Q: The target is an anti-sigma regulatory factor (Ser/Thr protein kinase) from Alteribacillus.

Target sequence: MKYDKCIVKKPQDYHAARKKIKNWLQPLQSDQQFFFEVAVNEALNNTVHHGRNEEEIYTSISFESDGTKIIVSIEDRGSGLTKEAETLYRQASEEVFKRTANTLKQSGRGLAIMKECSDNMILEENGRRVTLIKYI

Starting minibinder: QKISKKDFKKYRKALKEQRKVAKDAVEELKEEYEDDDDDDDLEARYQRAENLIDKIFDQAMKELEEEEEEEQ

This is the structural model for those sequences.
């Protein structure tokens, strides 16, 4: 069992996180690695791009692998999520996201990208935490 | 459920912007692989990712058009 964690609060943290993500995904075959990295980067970018103020970005990324799968959890712990955004995440299902304009404005189709590029996607904490899973 | 003509235009614009952002992120990822990799299949992977994004957003646009109110 391998585990690691990193925090993104400033621009240089973002680049370091991207490199750590890429290193963690190395066990995947090249196609799987590329596409799963698309999913993970989309989840990370949602926490960074949806912040109203870059100074309030606080993203926690955790990695876990037991040799049969890679689990990446991305959580927005900053004040960058508004109460409106939290409400949208709380109300959202994938089908509701595809049909409602409010969820489409922020990252509704980002969830579809994450779903299509991973083996499992789990939303927790009213949408503030996304867990993406890829089997090796 | 139907959405107003005003809201339809707003949501269509938002969908186009979201698609652009997603494609830009994939292009950035491709560039990272170009620096570290001599993988012959990279361009094909990039094109497949772009196609996936277009498929997702084409379907979203189709669903949005089905939700548009009739002209008043």
């Amino acid at each position: 069992m391998k585990y690691d964690k990193c925090i993104v609060k400033k621009p240089q943290d973002y680049h370091a996180a991207r490199k750590k993500i890429k290193n963690w995904l190395q066990p995947l075959q090249s196609d799987q690695q590329f596409f799963f990295e698309v999913a993970v980067n989309e989840a990370l970018n949602n926490t960074v791009h949806h912040g109203r103020n870059e100074e309030e970005i606080y993203t926690s990324i955790s990695f876990e692998s037991d040799g049969t799968k890679i689990i990446v959890s991305i959580e927005d712990r900053g004040s960058g999520l508004t109460k409106e955004a939290e409400t949208l995440y709380r109300q959202a299902s994938e089908e509701v996201f595809k049909r409602t304009a409010n969820t489409l404005k922020q990252s509704g189709r980002g969830l579809a990208i994450m779903k299509e590029c991973s083996d499992n996607m789990i939303l927790e904490e009213n949408g503030r935490r996304v867990t993406l899973i890829k089997y090796i | 459920q139907k959405i107003s003509k005003k809201d339809f235009k707003k949501y269509r614009k938002a969908l186009k912007e979201q698609r652009k952002v997603a494609k830009d992120a994939v292009e950035e990822l491709k560039e990272e692989y170009e620096d570290d990799d001599d993988d012959d299949d990279l361009e094909a992977r990039y094109q497949r990712a772009e196609n996936l994004i277009d498929k997702i957003f084409d379907q979203a646009m189709k669903e949005l058009e089905e939700e548009e109110e009739e002209e008043q």

A: All structures and outcomes here are model predictions, untested by experiment.

Q: In the binder's first helix, E28 forms a salt bridge with target R18, L29 rests on target F34, E37 and V38, and E32 pairs with target R18 and K22. What do E28Q, L29V and E32D do?

A: The mutant is predicted to be neutral, so the starting binder remains the best design so far. Q28 gives up its salt bridge, V29 additionally reaches target N41, and D32 still pairs with R18. Gains and losses may cancel.

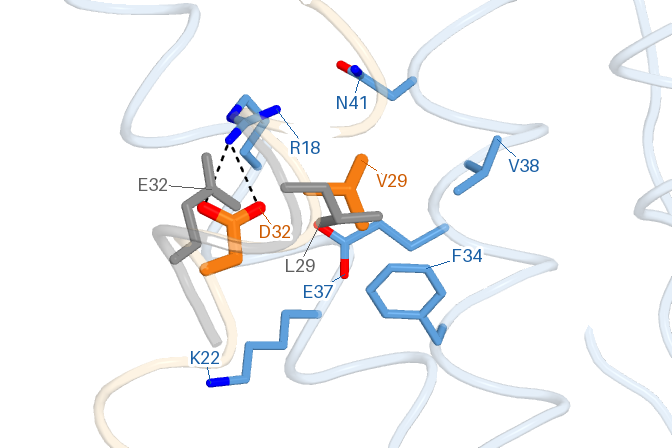
L29V and E32D near target R18, K22, F34 and V38, with old side chains gray, new ones orange and target residues blue. These views use one predicted model apiece and draw its polar contacts as dashes; the description keeps to bonds found in a majority of the models.

Q: What about E28Q with A60R and E63D? In the second helix, A60 lies against target R109 and E63 pairs with it.

A: Computed binding drops sharply, with no reliable placement of the binder. Arginine at 60 may crowd or repel R109, though its effect is not isolated.

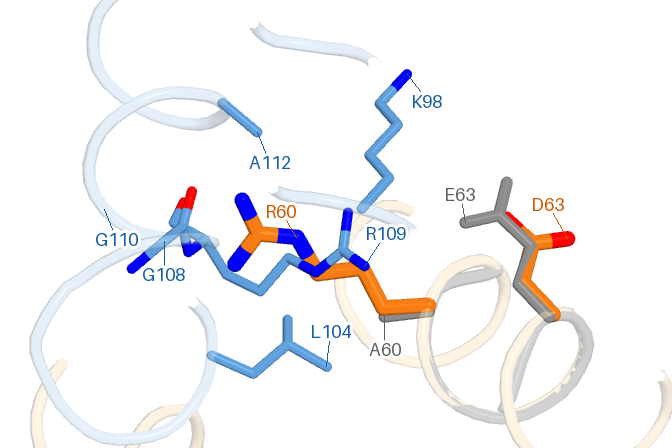
A60R and E63D laid onto the earlier pose, near target L104, G108 and R109.

Q: And L52I, K55R and E70A? L52 touches target E116, while the other two lack lasting contacts.

A: The ranking hardly moves, and none is kept. I52 preserves the contact and R55 forms a salt bridge with E116, perhaps offset by binder E28 losing its bridge to target R18.

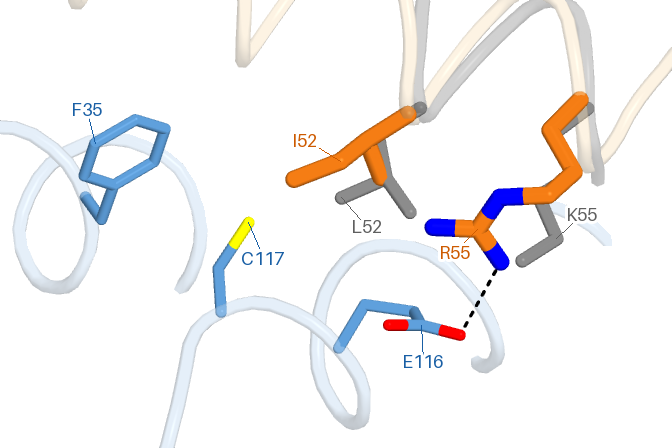
L52I and K55R near target F35, E116 and C117.

Q: Binder Q18 hydrogen-bonds to the backbone of target K105, Y33 bonds to target Q33 and E37, and both Y33 and L42 touch target F34. How do Q18Y, Y33H and L42M fare?

A: They are predicted to be strongly deleterious, leaving no trustworthy complex. Histidine may be too short to replace the tyrosine's bonds, but any of the three could be responsible.

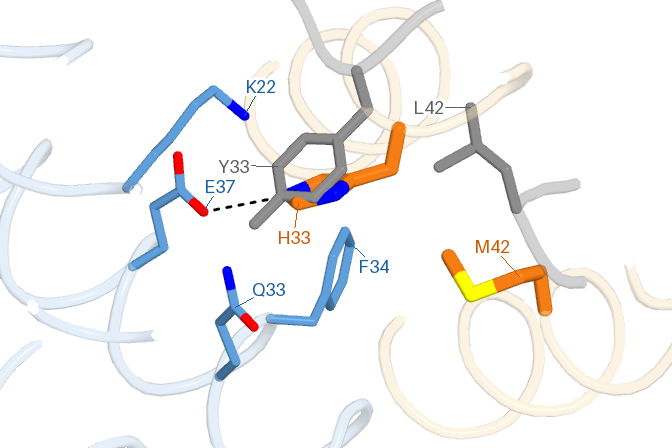
Y33H and L42M near target K22, Q33, F34 and E37.

Q: A25 only grazes target N45. What if A25N joins L29V and E63D, which alter the contacts with target V38 and R109?

A: This is expected to enhance affinity and becomes the best design so far. N25 hydrogen-bonds to target E42 and N45, and through its backbone to N41. V29 also touches N41, while D63 loses the R109 salt bridge. An amide plausibly suits this polar patch better than a methyl group, although the mutations share the credit.

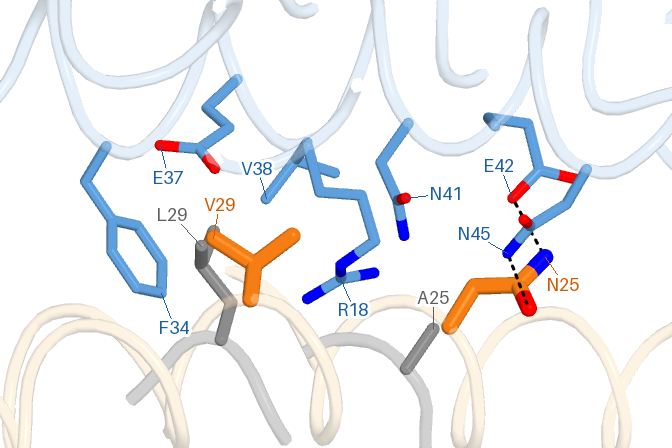
L29V and A25N near target V38, N41, E42 and N45.

Q: In that design, L42 touches target F34, and E67 pairs with target R99 and bonds to T100. What happens with L42Y and E67M?

A: The mutant ranks worse and is dropped. Y42 loses hold of F34, while M67 trades polar bonds for packing against target R99, T100 and T103. Tyrosine may fit poorly where leucine sat.

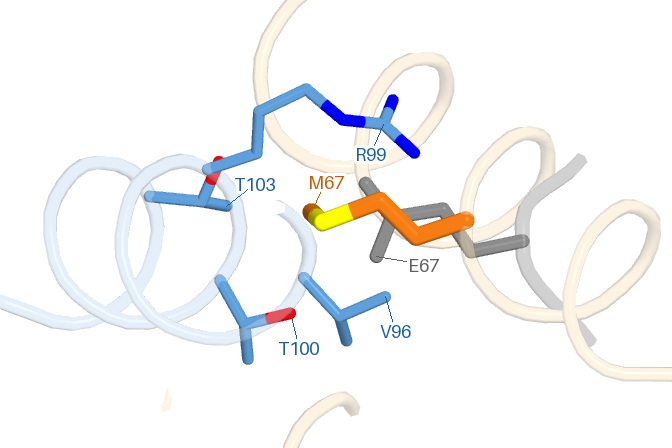
E67M near target V96, R99, T100 and T103.

Q: Binder Q18 now bonds to the backbone of target G108, and A22 brushes target E42 and I113. What of Q18L and A22Y?

A: They are predicted to destabilize the complex severely, and no dependable pose emerges. Leucine cannot make glutamine's hydrogen bond, and tyrosine may be too large for position 22.

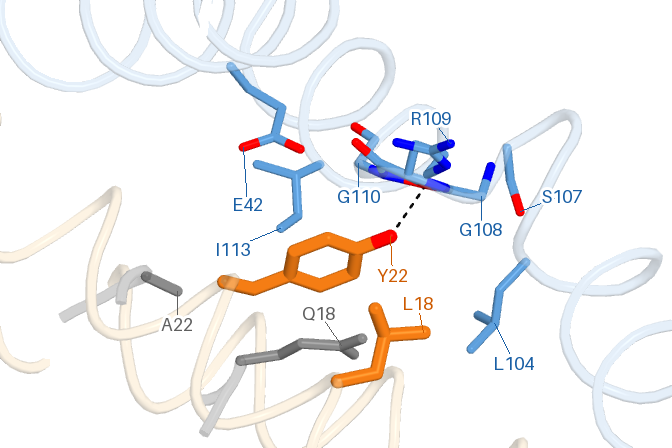
A22Y and Q18L near target E42, G108, R109 and I113.

Q: Y11 lies against target T100 and L104, while E28 bonds to target Y14, N41 and N45 and pairs with R18. What do Y11I and E28F do?

A: Computed binding falls steeply. I11 merely skims target T103, F28 retains only packing against R18, and binder L15 loses target L104. Lost packing around L104, a bulky ring in a polar site, or both could explain it.

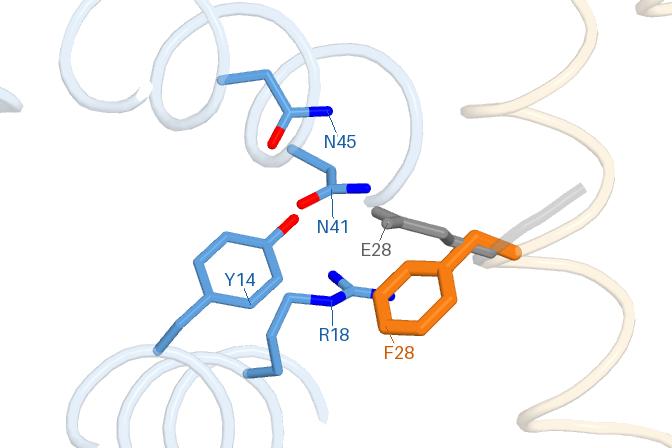
E28F near target Y14, R18, N41 and N45.

Q: Next come N25S, Y33D and Y46G. N25 bonds to target N41, E42 and N45, Y33 spans target K22, Q33, F34 and E37, and Y46 just reaches F34.

A: The mutant ranks far worse, with no credible binding position. Every side chain shrinks, aspartate may repel target E37, and glycine could weaken the second helix.

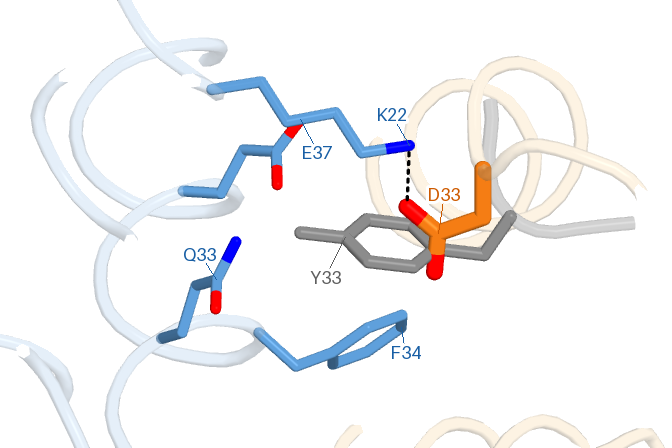
Y33D near target K22, Q33, F34 and E37.

Q: How about A22S, E28Q and R45Q? A22 sits near target E42, E28 pairs with target R18, and R45 pairs with target D31 while touching S30, F34 and F35.

A: They are predicted to be neutral and are not retained. S22 gains a hydrogen bond to E42, Q28 preserves the hydrogen-bond network, and Q45 bonds to S30. These bonds may compensate for the lost salt bridges.

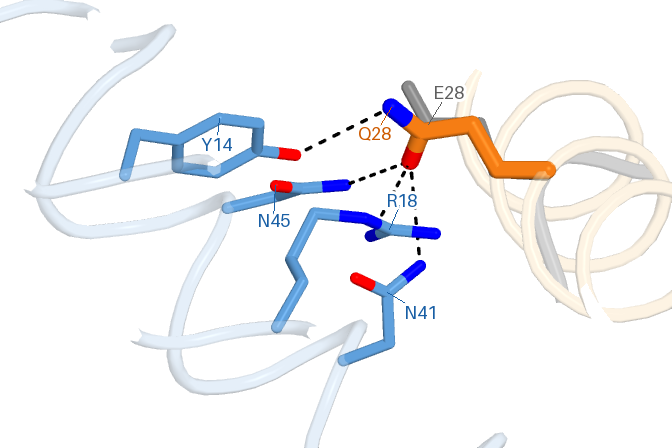
E28Q near target Y14, R18, N41 and N45.

Q: E32 pairs with target R18, R48 pairs with target D31 and touches F35, and F57 meets target S107. What follows from E32I, R48Y and F57V?

A: They are expected to reduce affinity. I32 and Y48 still make packing contacts but cannot form salt bridges, and V57 no longer reaches the target. Any of these losses could contribute.

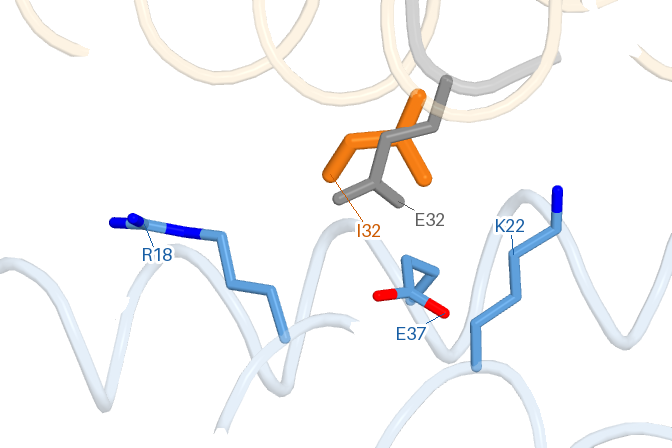
E32I near target R18, K22 and E37.

Q: What about A22S with E67L, changing the alanine beside target E42 and the glutamate bonded to target R99 and T100?

A: This is predicted to be beneficial and is carried forward as the best design so far. S22 bonds to E42, and L67 nestles against target V96, R99 and T100. Binder I3 also gains target L88 and T100, and Y11 gains target E84. A22S previously appeared in a neutral mutant, hinting that leucine's nonpolar packing matters, but neither mutation is isolated.

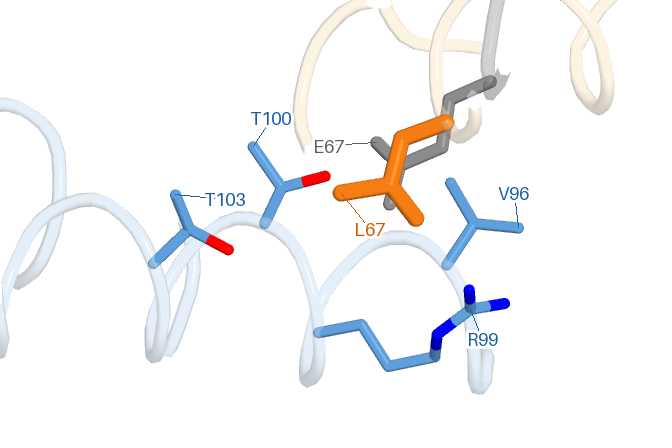
E67L near target V96, R99, T100 and T103.

Q: From there, what do A49G and L67G do? A49 touches target F35, and L67 covers target V96, R99 and T100.

A: Computed binding goes down greatly and the binder shifts. Neither glycine holds a contact, and the recent gains at binder I3 and Y11 disappear. Glycine removes packing surface and probably loosens the helix too.

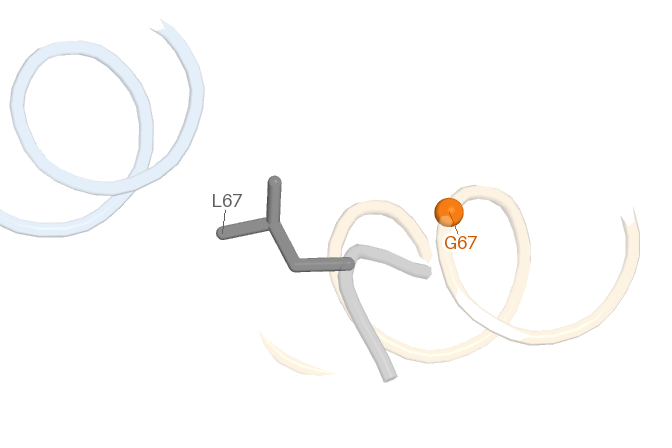
L67G with the old binder laid onto the new pose, and no target residue close enough to draw.

Q: And R45Q with A60R? R45 pairs with target D31, while A60 now lightly contacts target T103 and S107.

A: The pair is predicted to be highly deleterious. Q45 swaps the salt bridge for a bond to target S30. R60 reaches target T103 and Q106, but binder I3, Y11 and L15 lose contacts. Since R45Q was tolerated earlier and both A60R mutants rank far worse, arginine's bulk or charge at 60 is the likelier cause.

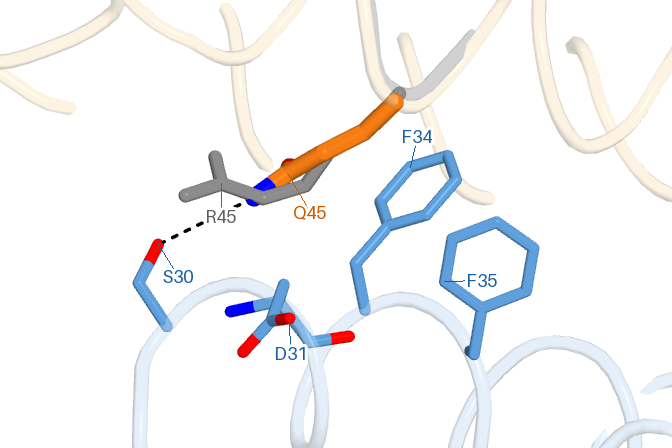
R45Q near target S30, D31, F34 and F35.

Q: V26 rests on target V38, R45 lies along target S30, D31, F34 and F35, and F57 meets target S107. How do V26W, R45H and F57N fare?

A: They rank far worse, and the binder cannot be placed with confidence. Tryptophan may overfill valine's space, though the other mutations could also disrupt contacts.

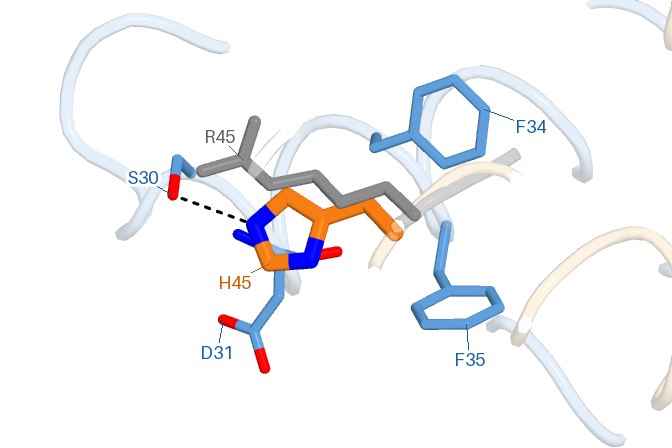
R45H near target S30, D31, F34 and F35.

Q: What of E28D, Y46K and E71D? E28 bonds to target Y14, R18, N41 and N45, Y46 grazes target F34, and E71 touches target V96 near E94.

A: Computed binding is essentially unchanged, so they are not kept. K46 and D71 retain similar contacts, but D28 loses its bonds and only brushes R18. The contacts do not explain why this costs so little. It suggests that lost bonds at 28 alone do not account for the earlier Y11I and E28F result.

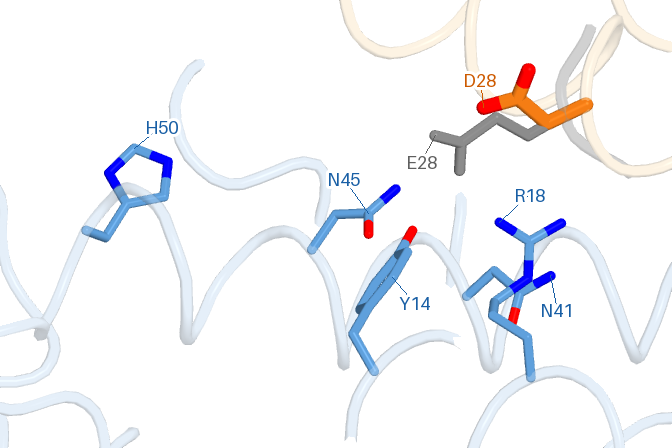
E28D near target Y14, R18, N41 and N45.

Q: And E28Q with D37V? E28 has its salt bridge to target R18, while D37, in the binder's loop, has no persistent partner.

A: This mutant ranks about level and is set aside. Q28 hydrogen-bonds to target Y14, R18, N41 and N45, and V37 just reaches target S30. The charge at 28 appears dispensable.

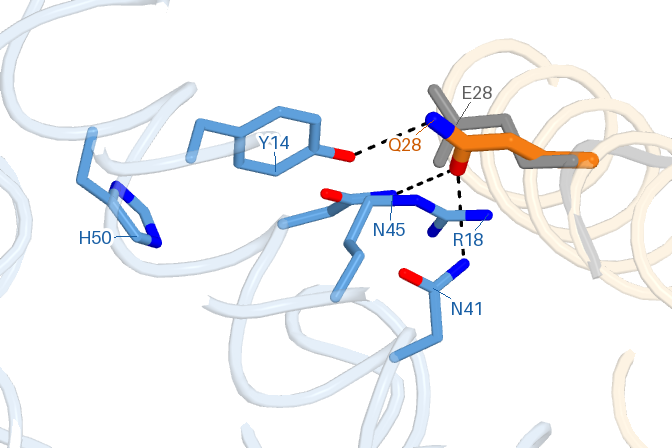
E28Q near target Y14, R18, N41 and N45.

Q: Which design is best overall?

A: The one carrying A22S, A25N, L29V, E63D and E67L. It ranks far better than the start, and its interface is predicted with confidence.

Final sequence: QKISKKDFKKYRKALKEQRKVSKDNVEEVKEEYEDDDDDDDLEARYQRAENLIDKIFDQAMKDLEELEEEEQ

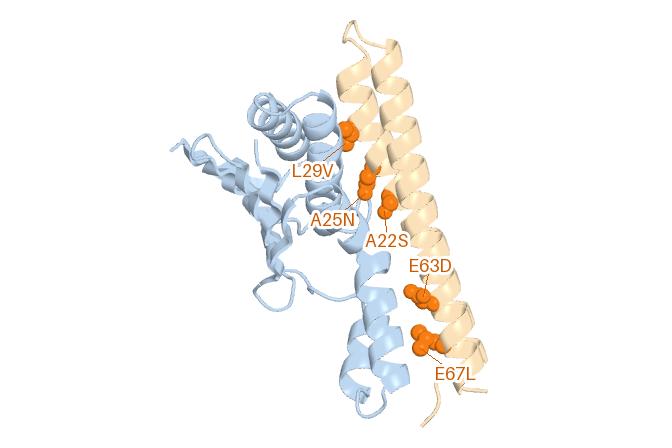
The final complex, with the target pale blue, the binder pale orange and side chains that differ from the start as orange spheres.

Q: What does this target want from a binder?

A: The predictions favor compact polar side chains facing target N41, E42 and N45, with serine at binder position 22, asparagine at 25 and glutamine at 18. Position 28 accepts glutamate, glutamine or aspartate.

Around target F34, F35 and V38, they favor modest nonpolar residues, namely binder V26, V29, L42 and A49, with Y33 adding both packing and hydrogen bonds. Binder I3, Y11, L15 and L67 cover the patch around target L88, V96, T100 and L104, while I53 and I56 meet target I113 and F57 meets S107. Binder E32 and R48 complement the charges of target R18 and D31.

The predictions disfavor mutants with large rings at binder positions 22, 26, 28 or 42, arginine at 60, glycine in the second helix, or replacements for Q18, Y33 or F57. Because mutations always came in groups, each preference for a single position remains an inference.